The target was the bacterial large ribosomal subunit protein uL24.

Target sequence: MRIRKGDTVQVITGKDKGKTGEVLRTLPAENRVVVQGVNLRTRHVKPQQEGESGRIVTEEASLHASNVMLFSTSKNVVSRVEIVVADDGSKKRRLKKTGELLD

Starting minibinder sequence: MTREEFVRWIERHLPDIAESVRRSAENGSIDALYNMVENVRRTYKERPEAAGVKSEAEQRRIVAALEEAMRLLRIVRAAERQ

Backbone model:
Amino acid sequence: MRIRKGDTVQVITGKDKGKTGEVLRTLPAENRVVVQGVNLRTRHVKPQQEGESGRIVTEEASLHASNVMLFSTSKNVVSRVEIVVADDGSKKRRLKKTGELLD
Amino acid sequence: MTREEFVRWIERHLPDIAESVRRSAENGSIDALYNMVENVRRTYKERPEAAGVKSEAEQRRIVAALEEAMRLLRIVRAAERQ
């Protein structure tokens, strides 16, 4: 998976299509991501301490990485990412459409 | 207005999303936080059932609070850009 925490992505399909947001975390084993303010779900949180009531939390659920693309905020476009090798031999991610380095 | 003051406002008026807002406020730029709140507003406005909203009156209250949150964030953003 080429998407990492902190990347900006746009949802390209499904109920949240068109929304952009920052990746809060990734679930690489499942090829899923959690994106700020996207795919909101309501759940009950179990009490953490004796005598404490449970609470209601509305927060982002994960979505499959195929539903998003990296988003260039400067050019206002989505782009696929490619791996390029820097002069020091390290691998960097680059937006194919804009040439922007992410790393 | 500071980000912490904003998050505390959210905890009082929109407690259900407060943990998500706090994470965004602590981990991202002010513009990312603004965009996050806008995404949340659109979800409540367009798909209130998916966000657990039970009535049209509840939806209106939450959307109005999110619109106020966006106004407050513009103040926070202005303060951070000084």

Every structure and binding outcome here was computed, and none was measured.

## Mutant 1: M36L

We begin in the binder's third helix with M36L, which left predicted binding about the same. Met36 had rested against the target's Gln36. Leucine is similarly hydrophobic, but the mutant could not be placed reliably, so its contacts were unknown. The starting design remained the running best.

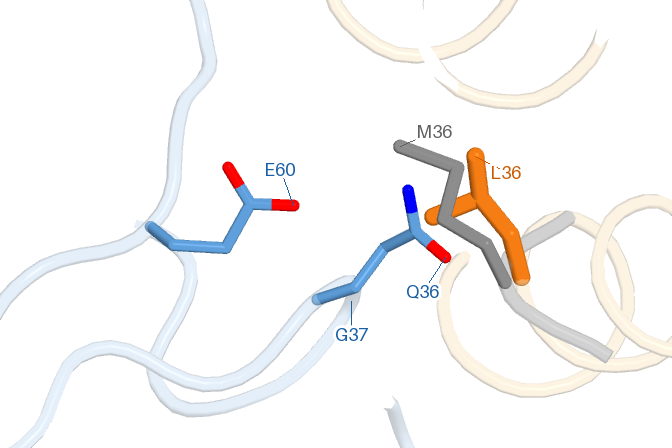
M36L near the target's Gln36, with the old side chain gray, the new one orange and target residues blue. The close-ups each come from a single predicted structure, whose polar contacts are dashed; the text counts only contacts that most of the models share.

## Mutant 2: R23H/M36I/Y44Q

With R23H/M36I/Y44Q, computed binding went down. The binder's Arg23 had formed salt bridges with the target's Glu59 and Glu60, while Met36 met target Gln36 and Tyr44 grazed target Leu40 and Thr58. Losing arginine's charge may have mattered, but no dependable structure emerged, and the substitutions were not separated.

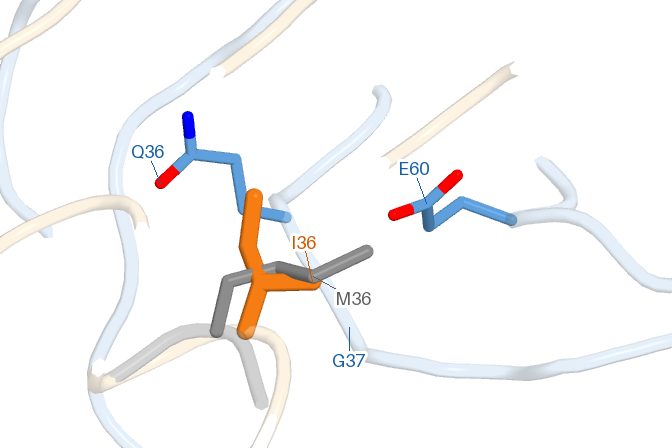
M36I near target Gln36, with the mutant laid onto the earlier pose.

## Mutant 3: A51H

The loop substitution A51H was expected to hurt. Binder Ala51 had hydrogen-bonded through its backbone to the target's Thr42. A bulky ring might disturb that close approach, although the mutant's placement was too uncertain to tell.

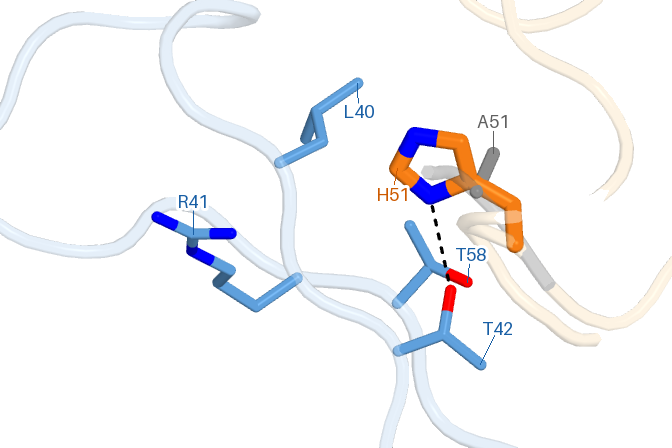
A51H beside target Leu40, Arg41 and Thr42.

## Mutant 4: V40S/R42S/A50Y

V40S/R42S/A50Y was predicted to bind more weakly. In the binder's third helix, Val40 had leaned on target Leu40 and Arg42 on target Lys19; Ala50 only brushed that leucine. Small polar serines plausibly gave up packing, but there was no trustworthy pose, and no substitution could be singled out.

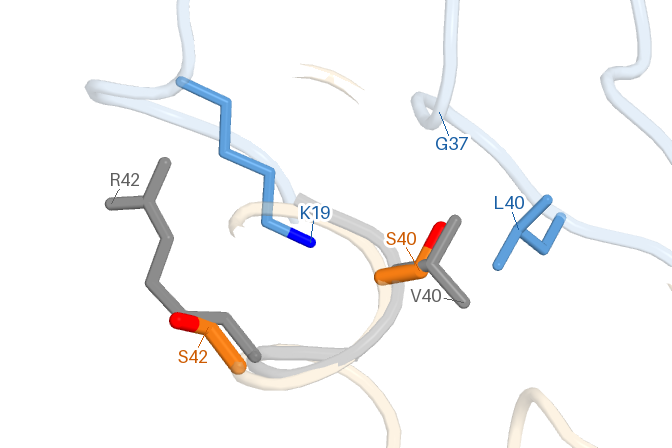
V40S and R42S near target Lys19 and Leu40, overlaid on the earlier pose.

## Mutant 5: S20H

S20H, in the second helix, lowered computed binding. Binder Ser20 had hydrogen-bonded to the target's Glu60. Histidine may have been too large to take the hydroxyl's place, though the prediction settled on no clear arrangement.

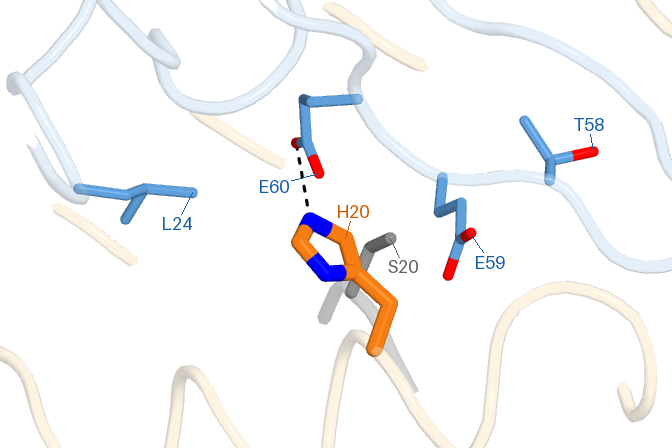
S20H near target Thr58, Glu59 and Glu60.

## Mutant 6: N39L

N39L was expected to be a weaker binder. In the third helix, binder Asn39 had nestled against target Lys19 and Gly37 and hydrogen-bonded to the backbone of target Thr20 and Gln36. Leucine is similar in size but its side chain cannot make those bonds, a likely explanation even without a reliable pose.

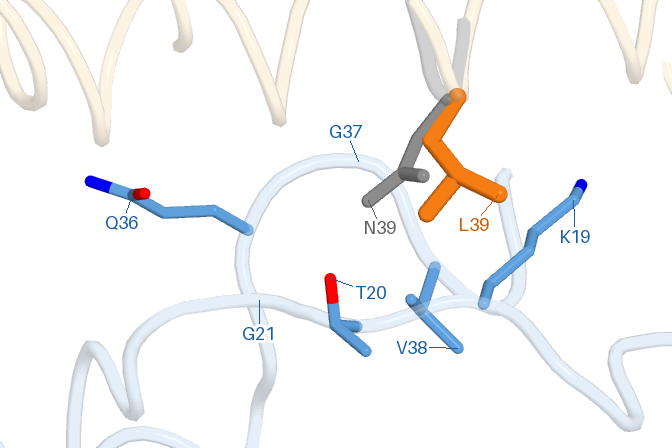
N39L near target Thr20, Gln36 and Gly37, overlaid on the earlier pose.

## Mutant 7: D16Q

D16Q was predicted to bind more tightly and became the running best. In the second helix, binder Asp16 had lain against target Ile56 and made a backbone-to-backbone hydrogen bond with target Thr58. Glutamine kept these and also packed against Thr58, suggesting that a longer, uncharged side chain covered this strand better.

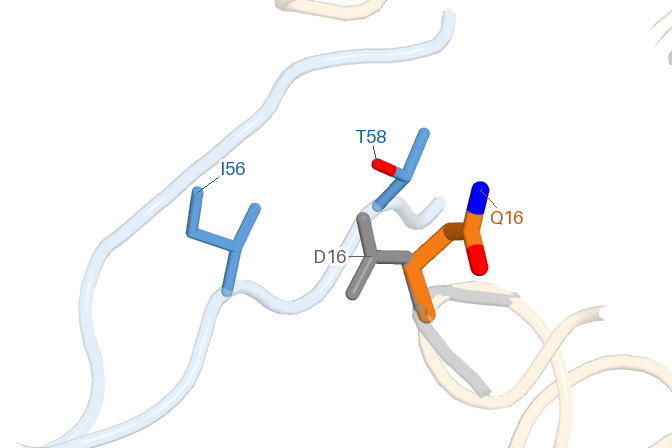
D16Q beside target Ile56 and Thr58.

## Mutant 8: Q16M/E19H/A50E

Computed binding rose sharply with Q16M/E19H/A50E, and all three substitutions were carried forward. Binder Met16 kept glutamine's contacts. Binder Glu19 had paired with target Arg55 but sat near the like-charged Glu59; histidine instead hydrogen-bonded to that glutamate and touched target Val57. In the loop, Ala50's glancing contacts gave way to packing and a salt bridge between Glu50 and target Lys15. Binder Ser20 lost its bond to target Glu60. Better charge matching may explain the gain, but no substitution was isolated.

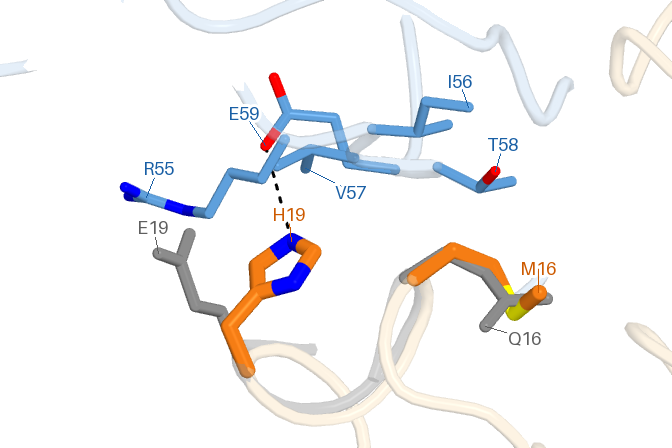
Q16M and E19H along the target from Arg55 to Glu59.

## Mutant 9: M16Q/Y44T/R47D

M16Q/Y44T/R47D was predicted to bind far more weakly. The pose changed, and binder residue 16 moved its backbone bond from target Thr58 to Ile56. Binder Tyr44 had hydrogen-bonded to target Thr58, and Arg47 to the backbone of target Lys15; their replacements held no steady contact. Shorter side chains may have lacked the reach, though their separate effects were unknown.

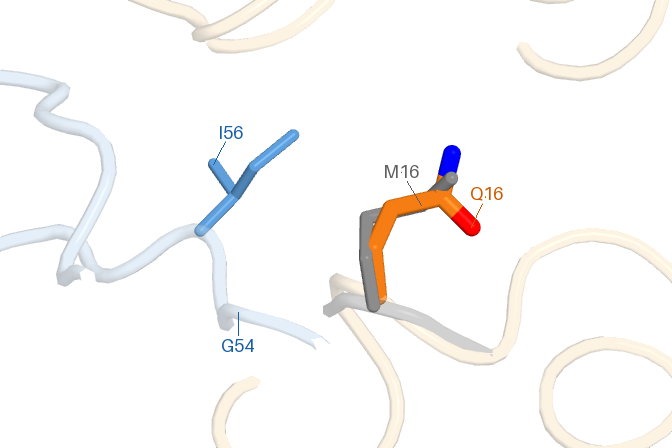
M16Q near target Gly54 and Ile56, with the old binder laid onto the new pose.

## Mutant 10: M16V

M16V brought computed binding down. Valine preserved the contact with target Ile56 and the backbone bond to target Thr58, but lost methionine's packing against that threonine. Being hydrophobic was apparently not enough without the length.

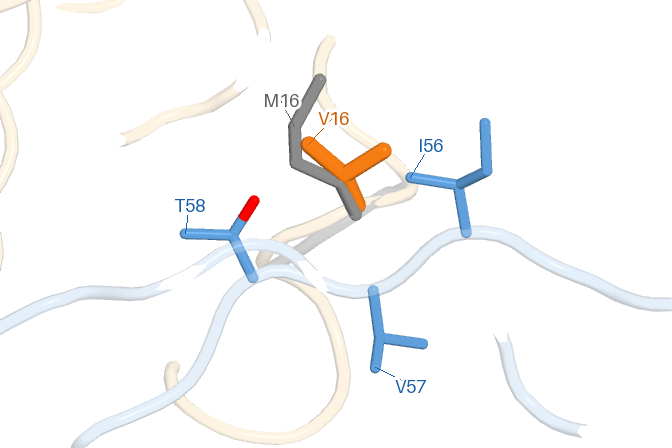
M16V beside target Ile56, Val57 and Thr58.

## Mutant 11: M36W

M36W was expected to hurt badly. Binder Met36 had sat against target Gln36, and the tryptophan mutant found no convincing placement. Since leucine had been tolerated earlier, the large indole ring may have exceeded the available room.

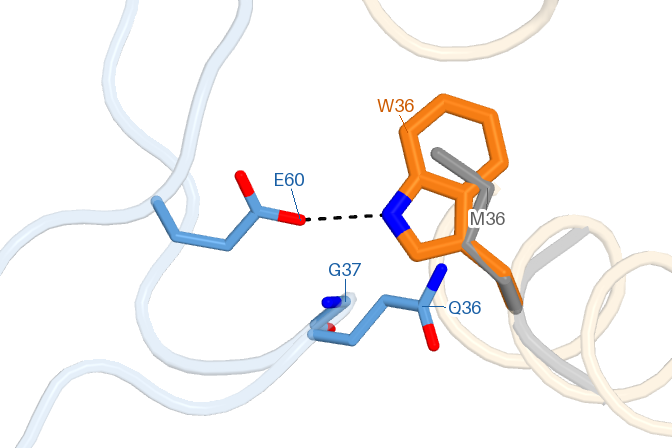
M36W near target Gln36, Gly37 and Glu60.

## Mutant 12: N35D

With N35D, in the third helix, computed binding fell steeply. Binder Asn35 had hydrogen-bonded to the backbone and side chain of target Thr20, which aspartate scarcely reached. Binder Arg47 also lost its bond to target Lys15. Aspartate has nearly the same shape but is charged and lacks the amide's hydrogen-bond donor, so the site probably needed that amide.

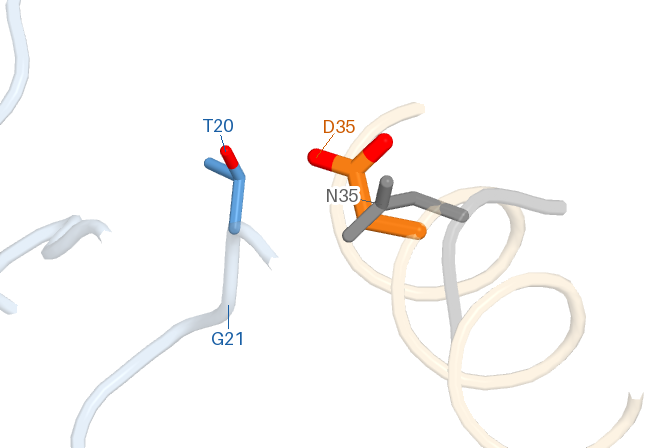
N35D beside target Thr20 and Gly21.

## Mutant 13: N39H

N39H was expected to be a much weaker binder. Binder Asn39's bonds to the backbone of target Thr20 and Gln36 disappeared, and in a different pose histidine engaged target Leu40, Arg41 and Thr42. Together with the leucine result, this suggested that the original site required both asparagine's compact shape and its bonding groups.

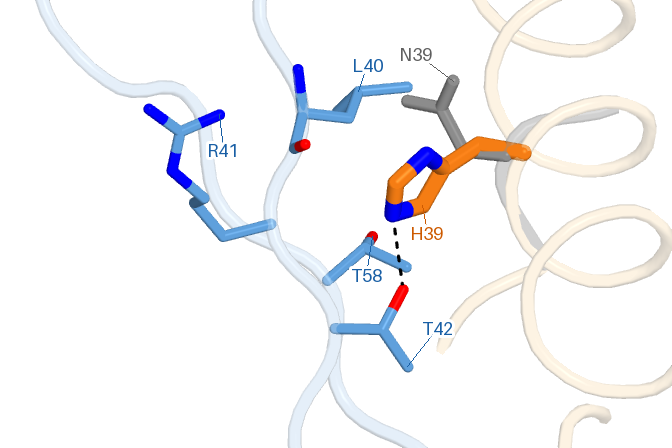
N39H near target Leu40, Arg41 and Thr42, with the old binder superimposed on the new pose.

## Mutant 14: M16Y

M16Y was predicted to bind more weakly. The backbone bond to target Thr58 survived, but methionine's packing against target Ile56 and Thr58 was gone. A rigid ring presumably could not follow the strand as a flexible chain did.

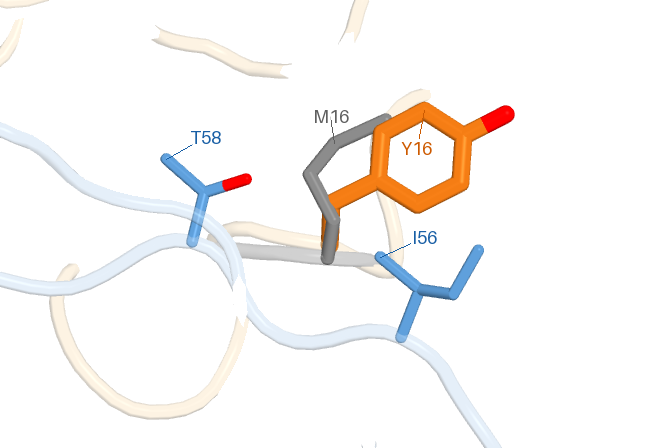
M16Y next to target Ile56 and Thr58.

## Mutant 15: G28S

G28S raised computed binding and joined the running best. Binder Gly28, in a loop, had made no lasting contact, whereas serine hydrogen-bonded to target Glu22. That pairing of hydroxyl and carboxylate apparently outweighed the loss of binder Asn39's backbone bond to target Lys19.

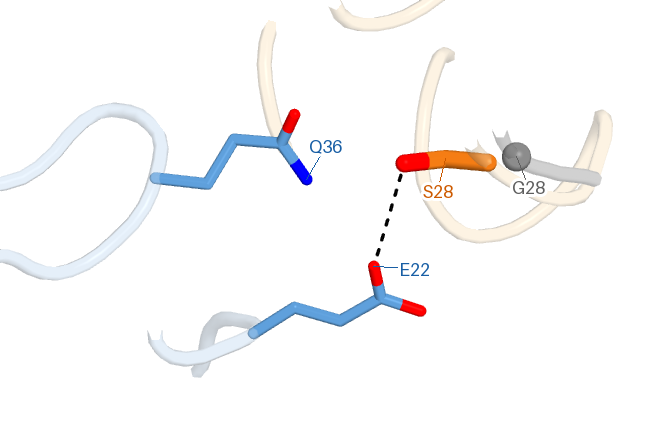
G28S near target Glu22 and Gln36.

## Mutant 16: S20Q/S24Y/V40I

For S20Q/S24Y/V40I, predicted binding was far weaker. In an altered pose, binder Gln20 engaged target Val57 and Thr58, where serine had only skimmed the strand. Binder residue 24 switched its hydrogen bond from target Gln36 to Glu60, and Ile40 lost valine's packing against target Leu40. Every side chain grew, so their combined bulk may have displaced the binder.

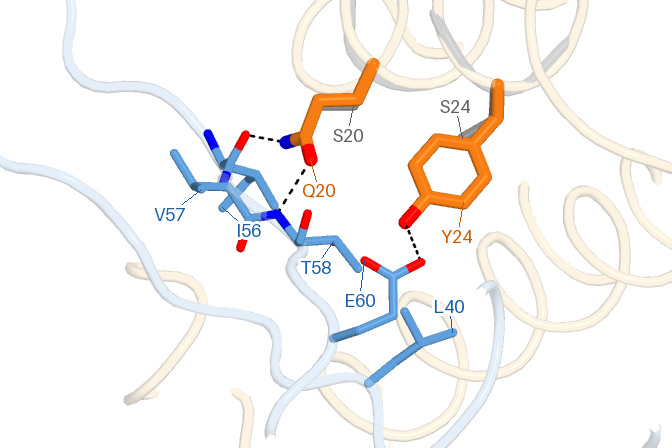
S20Q and S24Y near target Val57, Thr58 and Glu60, with the old binder laid onto the new pose.

## Mutant 17: R23I/N39Y/G52N

R23I/N39Y/G52N sent computed binding sharply down. Binder Arg23 had touched target Leu24 and paired with Glu60, binder Asn39 had bonded to the target's backbone, and Gly52 had grazed target Thr42. No reliable complex emerged. The other replacements of Asn39 made tyrosine a suspect, but its effect was not isolated.

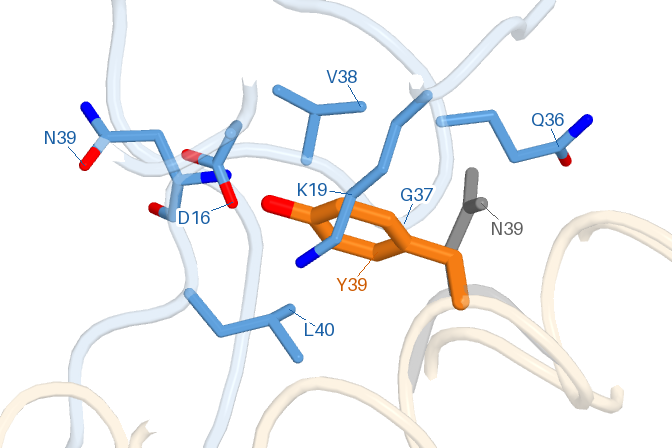
N39Y near target Lys19, Gln36 and Gly37, overlaid on the earlier pose.

## Mutant 18: S24R

S24R, in the second helix, was expected to hurt greatly. Serine's hydrogen bond to target Gln36 gave way to packing against target Leu24 and Gln36. Meanwhile, binder Arg23 lost its hold on target Leu24 and Glu60, and binder Ser28 its bond to target Glu22. The new arginine seemed to crowd out its neighbours.

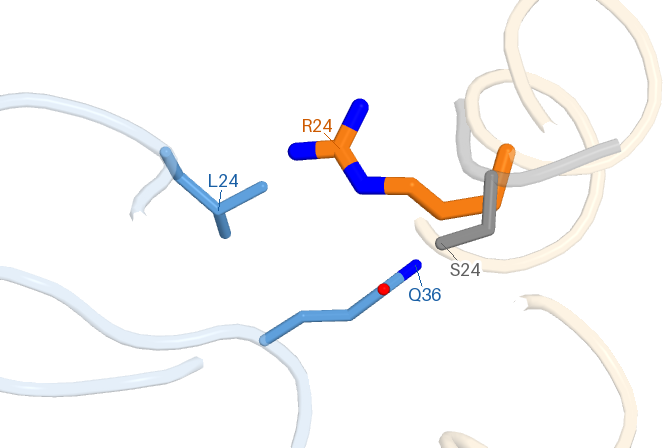
S24R beside target Leu24 and Gln36.

## Mutant 19: S20K/T43S/R47V

S20K/T43S/R47V was predicted to bind much more weakly. Binder Lys20 gained a bond to target Thr58's backbone. Ser43 kept threonine's bond to target Lys19 but lost its packing against Leu40, and Val47 only brushed target Lys15, which arginine had gripped. Binder Met16 also lost packing against target Thr58, and Arg23 let go of target Leu24 and Glu60. These combined losses apparently outweighed new hydrogen bonds from binder Asn39 and Arg42.

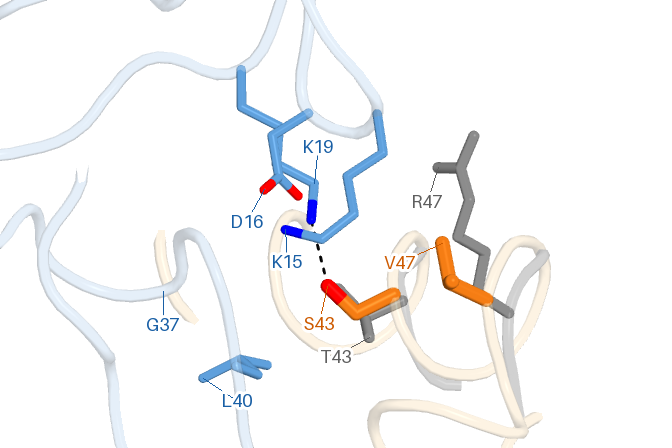
T43S and R47V near target Lys15, Lys19 and Leu40.

## The overall best

The best design was mutant 15, carrying D16M/E19H/G28S/A50E, and it was predicted to bind far more tightly than the start. Its interface was modelled with confidence, although binder His19 was no longer among its clear contacts.

Final sequence: MTREEFVRWIERHLPMIAHSVRRSAENSSIDALYNMVENVRRTYKERPEEAGVKSEAEQRRIVAALEEAMRLLRIVRAAERQ

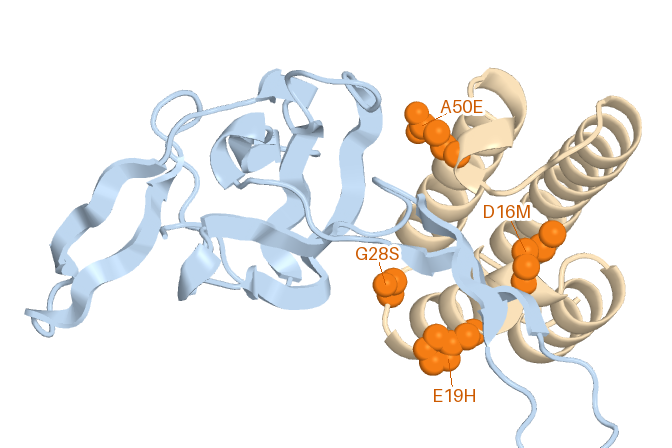
The final complex, with the target pale blue, the binder pale orange and side chains that differ from the start as orange spheres.

So what did this target want? In the binder's third helix, the predictions favored asparagines at 35 and 39 to bond with the target's backbone, and a moderately sized hydrophobic residue at 36. Val40 and Thr43 covered target Leu40, and Tyr44 reached target Thr58, though these were only changed in combination.

In the second helix, they favored a long, flexible, uncharged residue at 16 across target Ile56 and Thr58, small serines at 20 and 24, and probably Arg23 facing target Glu60. In the loops, they favored Ser28 for target Glu22 and, less certainly, Arg47 and Glu50 around target Lys15.

They argued against bulk at binder positions 20, 24, 36 and 51, short or aromatic side chains at 16, and replacing either asparagine, even with a residue of similar shape.